Scientist: The target is the oxoglutarate/iron-dependent oxygenase C-terminal degradation domain-containing protein from Entelegynae.

Target sequence: MDFLQVEKYEEICSVLNSDSVVWKQKGPPSRRRYEEIDNIEEVPSIVKECHALFSSEPFLVVLSNLTGLRLHPECADETVQMADINSTIRKWSPGSYTLLHDQSFLEYATLNAGLCFNCPEWEVEYGGYTSYVAKDEKEELLRVDPKPNSLALVYITEETANFIKYINCRAKESSSPCFQDIFSVYREKE

Starting minibinder: GYLLWSAIITRDEEDPDRTRYRADLTEYDRDRGPRRYIAYLYIDRDGRLLEIESDDDDFEFRLRRR

This is the structural model for those sequences.
């Protein structure tokens, strides 16, 4: 099953692995290590259009109706403002991670949306999955693996923390040792 | 209340004038453990939501207005 049309998905995969895209390192290593696209305005249009989908009115209406969150005025009363949206394109390579403490100080709930590229047959022992943990008991609640062409939504509260597991060198044994994602974070406005 | 809610969304069926998406949803409630259910989203050619239906007759949105 596929979230995007297969030909479109495969073209985006190709572009994200090409020299057409410039990546910027995100740190410091005491908190996180991964790459982001530095300038979304300079990427090929197929990627830019896909990235823009995640802040589009039709998509926000779908998210609002599925979750009940008030993310767009069309789905709520006329006083509701559009959600705060932070949408990025990230690259995960051997040595990439985020730590639990990086996000543990948030005091509000968010909805996260992720779509992964270039992750055929990604193995759990490589790392690179997102682990969601209950803060007070440090219990893992959910593990989201990088899976091709499926949209993952996760609503997290201030009682939940998450991290992306360190990608070890065994990922280099795969046909695609690096993967990318479009990752969007939504927060309701008052 | 809820600790976490998740959905995995994939395209399930496609007609000339609409597409069906399947949402595999999980709610994590501290007191009741995980609960899983399925919803279907029907989207028109312009990307607009036509309908949501669920395999759970008591389907209620659980994140709404706390």
């Amino acid at each position: 099953m596929d979230f995007l049309q297969v030909e479109k998905y495969e073209e985006i995969c190709s572009v994200l692995n090409s020299d057409s895209v410039v990546w910027k390192q995100k740190g410091p290593p005491s908190r996180r290590r991964y790459e982001e696209i530095d300038n979304i305005e300079e990427v090929p249009s197929i990627v830019k259009e896909c990235h823009a989908l995640f802040s589009s009115e039709p998509f926000l209406v779908v998210l609002s109706n599925l979750t009940g969150l008030r993310l767009h005025p069309e789905c709520a009363d006329e006083t509701v403002q559009m959600a705060d949206i932070n949408s990025t394109i990230r690259k995960w390579s051997p040595g990439s991670y985020t730590l639990l403490h990086d996000q543990s100080f948030l005091e509000y709930a968010t909805l996260n949306a992720g779509l992964c590229f270039n992750c055929p047959e990604w193995e759990v022992e490589y790392g690179g999955y997102t682990s969601y943990v209950a803060k007070d008991e440090k219990e893992e609640l959910l593990r989201v693996d990088p899976k091709p062409n499926s949209l993952a939504l996760v609503y997290i509260t201030e009682e939940t923390a998450n991290f992306i597991k360190y990608i070890n060198c065994r990922a280099k044994e795969s046909s695609s040792p690096c993967f990318q994602d479009i990752f969007s974070v939504y927060r309701e406005k008052e | 209340g809820y600790l976490l809610w998740s959905a995995i969304i994939t395209r399930d069926e496609e007609d000339p004038d609409r597409t069906r998406y399947r949402a595999d949803l999980t709610e994590y409630d501290r007191d009741r453990g995980p609960r899983r259910y399925i919803a279907y989203l029907y989207i028109d050619r312009d990307g607009r939501l036509l309908e949501i239906e669920s395999d759970d007759d008591d389907f209620e949105f659980r994140l709404r207005r706390r």

Colleague: All structures and binding outcomes here are predicted from models of the complex, not measured.

Scientist: The first candidate has T10->L and R30->E. Binder T10, in the first strand, touches target M1 and S150, while loop residue R30 forms salt bridges with target D136 and E159. What happens?

Colleague: Predicted binding is about unchanged, so neither swap is kept. L10 meets target D2 and S150, and E30 loses the bridges. Either they matter little or the swaps offset each other.

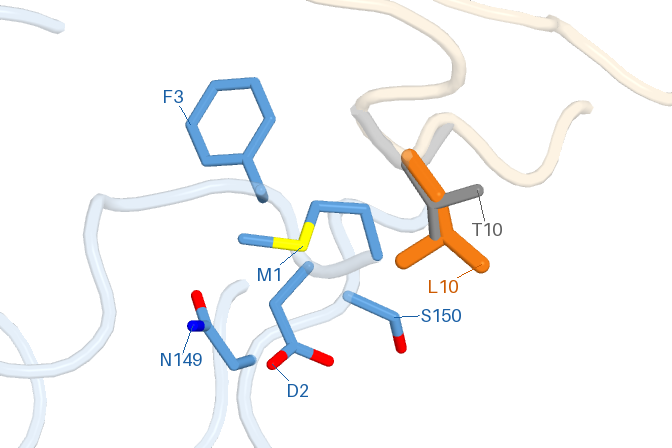
T10->L near target M1, D2 and S150, with the old side chain gray, the new one orange and target residues blue. In every panel, a dashed line is a polar contact in that particular model; the text follows the consensus of the predictions, so the two can differ.

Scientist: What about L4->F? This first-strand leucine nestles against target Y132, L141, L142 and V154.

Colleague: That is a predicted loss. Phenylalanine keeps those neighbors and adds target T160, but its rigid ring probably fits this hydrophobic patch less well.

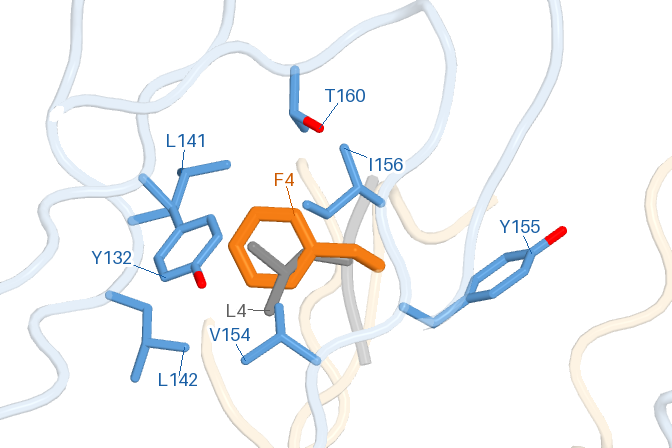
L4->F among target Y132, L141, L142 and V154.

Scientist: And I9->E with L41->F? Binder I9 lies against target F3, L151 and L153, with backbone bonding to L151. Third-strand L41 grazes target V62 and L66.

Colleague: The predicted loss is large, and no reliable bound arrangement emerges. A charge among hydrophobic residues could be responsible, as could crowding by the ring.

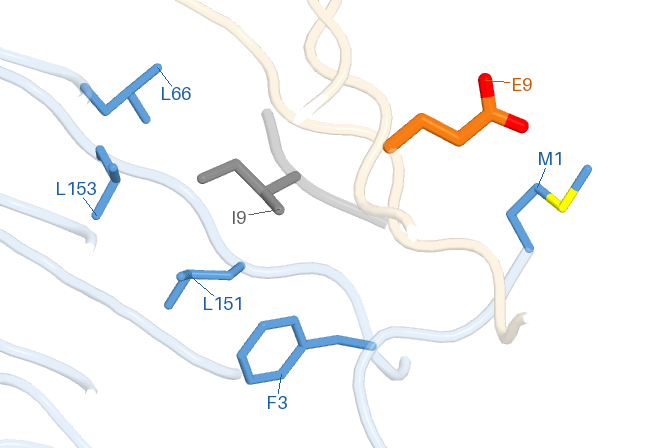
I9->E laid onto the parent's pose, near target F3, L151 and L153.

Scientist: Take E14->D with F61->L. Binder E14 hydrogen-bonds to target Q5, and loop residue F61 has no stable target contact.

Colleague: Predicted binding holds level. The shorter aspartate only brushes target Q5 and L61 stays unengaged, suggesting the hydrogen bond is dispensable.

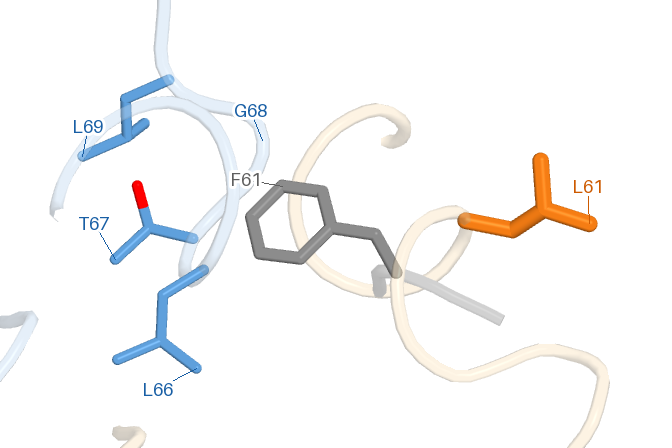
F61->L near target L66, T67 and L69.

Scientist: How does Y21->R fare? This second-strand tyrosine rests on target F3.

Colleague: It is predicted to bind much more weakly. Arginine still touches F3 and hydrogen-bonds to its backbone, but binder R11 stops packing against target Q5. An aromatic partner may suit F3 better than a flexible, charged one.

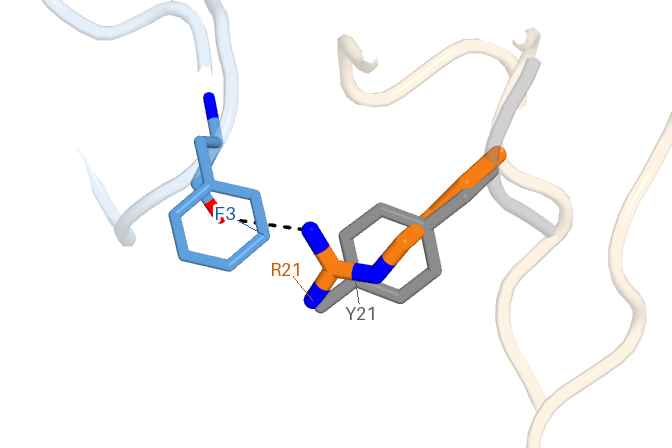
Y21->R beside target F3.

Scientist: Suppose Y21->D comes with I8->T, where the binder's isoleucine touches target A152?

Colleague: A large predicted loss follows. D21 leaves target F3, T8 merely skims target S150 and L151, and binder R11, Y28 and R30 shed contacts. Both swaps remove hydrophobic surface, so the cost can't be assigned to either.

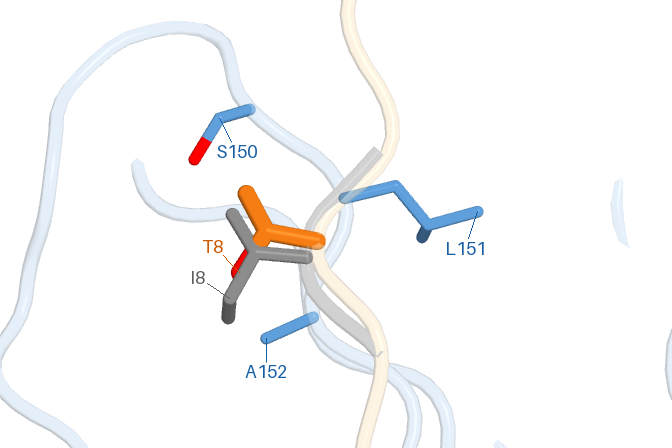
I8->T near target S150, L151 and A152.

Scientist: What does Y28->I do? This second-strand tyrosine leans on target L141 and L142.

Colleague: It brings a predicted gain and becomes the parent sequence. Isoleucine touches only L141, and binder L3 loses its backbone hydrogen bond to target T157, so contacts don't explain the result. Isoleucine's preference for strands might help.

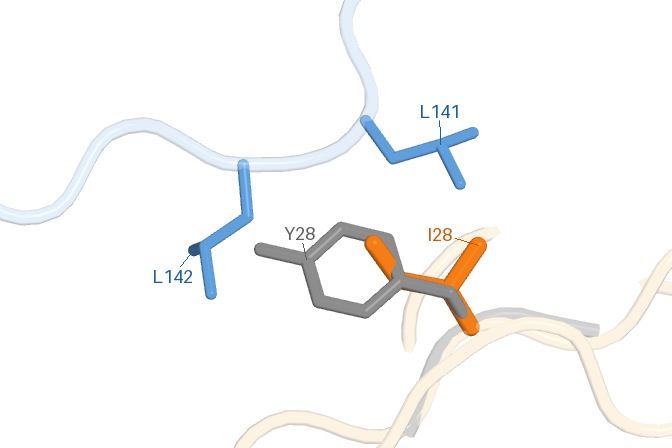
Y28->I beside target L141 and L142.

Scientist: And binder D57->E, in a loop with no lasting target contact?

Colleague: Predicted binding hardly moves. Glutamate preserves the charge and doesn't engage the target either.

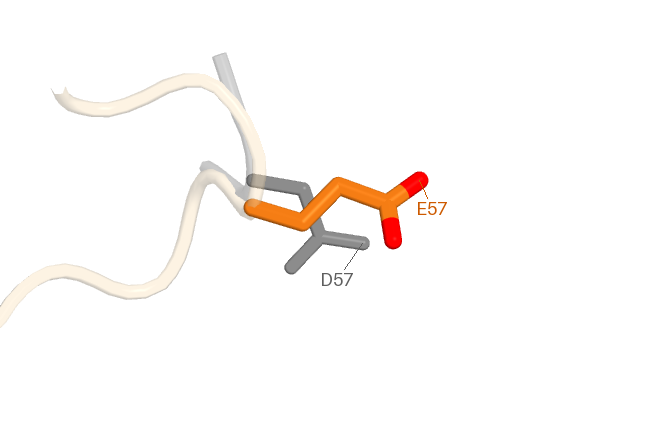
D57->E, with no target residue close enough to draw.

Scientist: Consider W5->Q. This first-strand tryptophan packs against target L66, T67, L153 and Y155, and its backbone bonds to Y155.

Colleague: The candidate is predicted to bind more weakly. The backbone bond survives, but the side-chain packing disappears. Glutamine is likely too small and polar to span the target's helix and strand here.

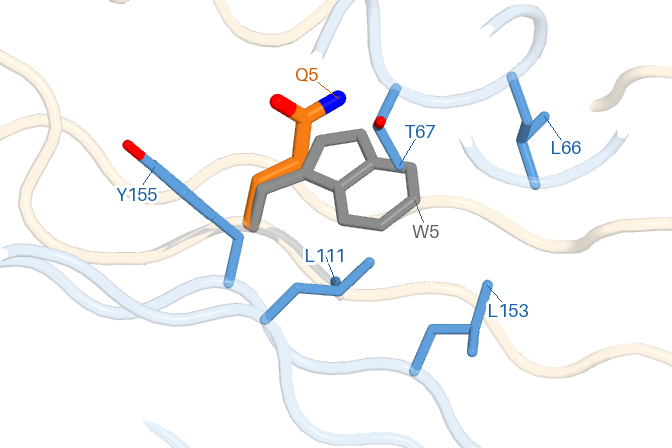
W5->Q among target L66, T67, L153 and Y155.

Scientist: What about S6->G with E14->F? Binder S6 touches target V154, while E14 now just brushes target Q5.

Colleague: Together they give a predicted loss. G6 scarcely reaches target L153 and V154, and F14 finds no steady partner. Glycine may loosen the strand, though its effect isn't isolated.

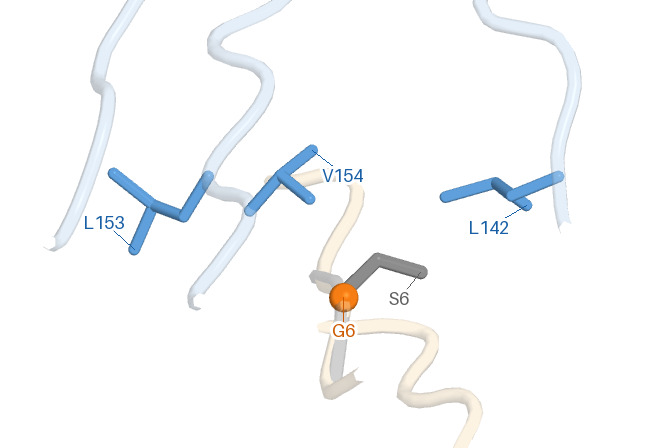
S6->G near target L142, L153 and V154.

Scientist: Now combine binder L4->F, at the patch around target L142, with W5->Q, at the one around target L153.

Colleague: The predicted loss is large. Binder F4 misses target L141, and binder Q5 retains only its backbone bond. Binder F61 picks up target L66 and T67, apparently too little to make up for disturbing adjacent anchors.

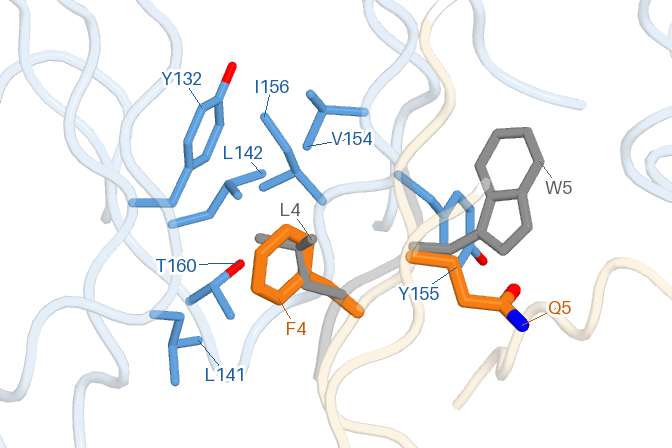
L4->F with W5->Q, near target Y132, L142, V154 and Y155.

Scientist: What if T10->L comes with L25->V? Binder T10 touches target M1 and S150, and second-strand L25 makes no steady target contact.

Colleague: This candidate is predicted to bind more tightly, and both swaps join the parent sequence. L10 adds target D2, while V25 remains unengaged. Binder R11 gains target F3 and a hydrogen bond to Q5, and binder A23 reaches target L66, though binder A7 loses its packing on target L153. Better packing at the target's N-terminus or valine's strand preference could contribute, but neither swap is tested alone.

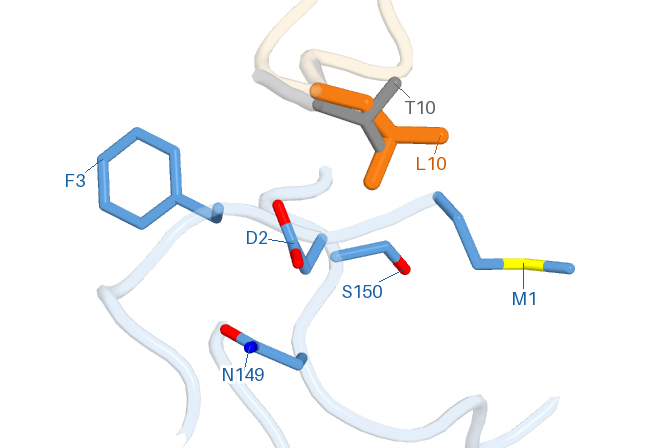
T10->L near target M1, D2 and S150.

Scientist: How does L4->F behave in this parent? The leucine still meets target Y132, L141, L142 and V154.

Colleague: Again there is a predicted loss. The ring keeps the other neighbors but loses L141, consistent with a poorer fit.

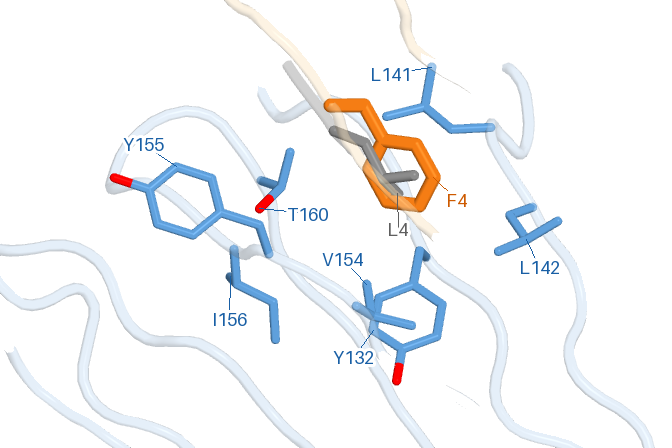
L4->F near target Y132, L141, L142 and V154.

Scientist: And L4->F plus W5->Q here, with the tryptophan still on target L66, T67, L153 and Y155?

Colleague: The pair is predicted to bind far more weakly. Binder F4 trades target Y132 and V154 for I156 and T160, and binder Q5 has only backbone bonding. Binder L41 and I52 lose target V62 and L66, respectively, suggesting the disturbance spreads along the target's helix.

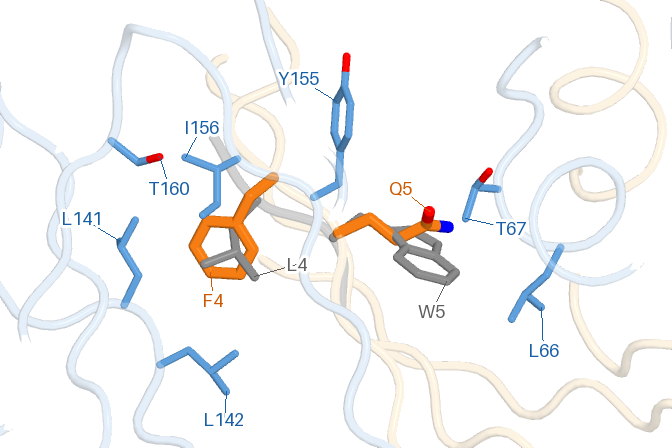
L4->F with W5->Q, near target L66, L141, L142 and Y155.

Scientist: What about L3->R? This first-strand leucine touches target L141 and E159, with a backbone hydrogen bond to target T160.

Colleague: Predicted binding stays much the same, so the parent stands. Arginine keeps L141 and T160, loses E159 and forms a salt bridge with target E137. Its long stem probably substitutes for leucine, with the new bridge bringing no net benefit.

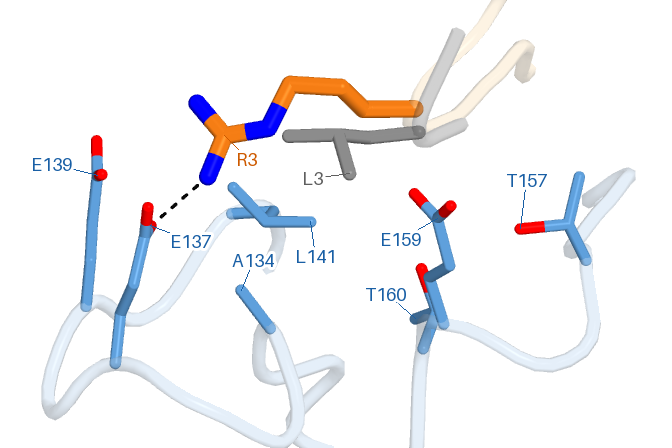
L3->R near target E137, L141, E159 and T160.

Scientist: Take W5->E with L10->R. Binder W5 covers the patch around target L66 and L153, and L10 touches target M1, D2 and S150.

Colleague: That gives a predicted loss. R10 keeps the same partners, but E5 holds only the backbone bond, and binder R11, L41 and I52 lose contacts. The missing tryptophan is a plausible cause, although arginine may contribute.

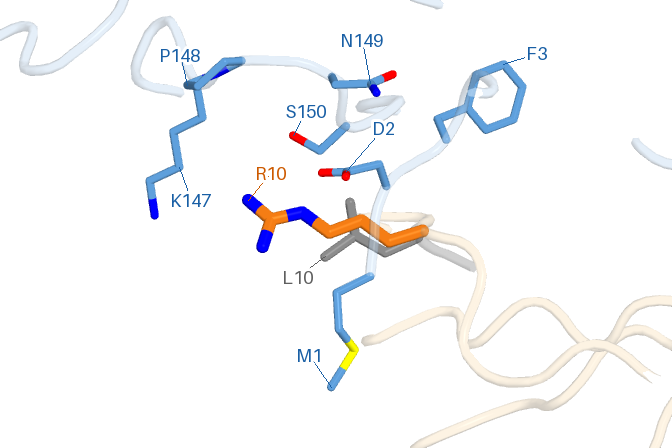
L10->R near target M1, D2 and S150.

Scientist: And W5->Q alone in this parent, replacing the ring that meets target L66, T67, L153 and Y155?

Colleague: Here the predicted loss is large. The backbone bond persists, but the ring's packing goes, and binder A23, L41 and L63 lose target L66, V62 and L69, respectively. Binder R66 also approaches the like-charged target R70. Tryptophan seems to help seat its neighbors.

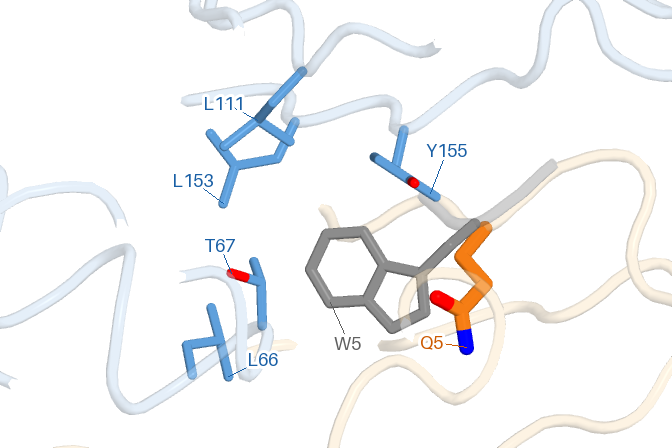
W5->Q beside target L66, T67, L153 and Y155.

Scientist: What about I9->L with L41->I? Binder I9 contacts target F3, L151 and L153, and L41 now rests on target V62 and L66.

Colleague: There is no appreciable predicted change, and neither is kept. L9 exchanges target F3 for L66 while keeping its backbone bond, and I41 retains its partners. Preserving size and hydrophobicity probably makes these swaps tolerable.

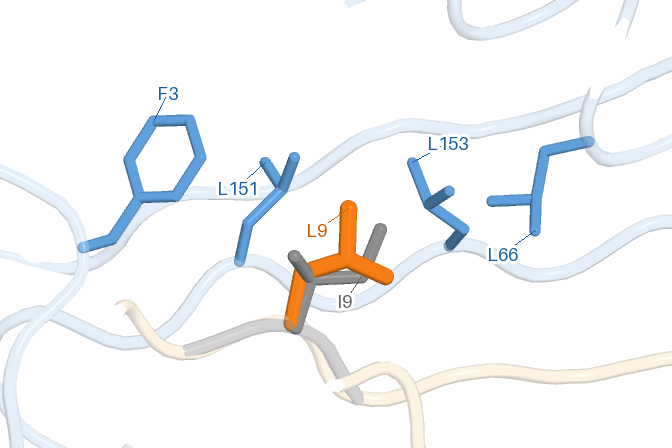
I9->L among target F3, L66, L151 and L153.

Scientist: Which design comes out best overall?

Colleague: The one carrying T10->L, L25->V and Y28->I. It has a confidently modeled interface and is predicted to bind more tightly than the start.

Its sequence is: GYLLWSAIILRDEEDPDRTRYRADVTEIDRDRGPRRYIAYLYIDRDGRLLEIESDDDDFEFRLRRR

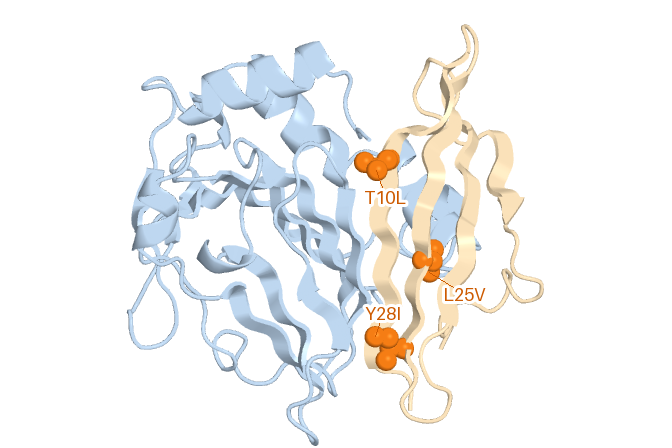
The final complex, with the target pale blue, the binder pale orange and the changed side chains as orange spheres.

Scientist: So what does this target want from a binder?

Colleague: The predictions favor a binder strand whose backbone pairs with target L151, L153 and Y155 through positions 9, 7 and 5. Side chains must fit as well: tryptophan at 5 to bridge the target's helix and strand, leucine at 4 for the patch around target L142 and V154, and tyrosine at 21 against target F3. Isoleucine is preferred to tyrosine at 28. On evidence from paired swaps, they also favor leucine at 10 with valine at 25, and leucine or isoleucine at 9 and 41. Binder positions 3 and 57 show some tolerance.

They disfavor phenylalanine at 4, polar replacements at 5 and charge at 21. Glutamate at 9, phenylalanine at 41, threonine at 8 and glycine at 6 are suspect, though none is tested alone. An added contact or salt bridge need not improve predicted binding, and hydrophobic fit appears to count for more.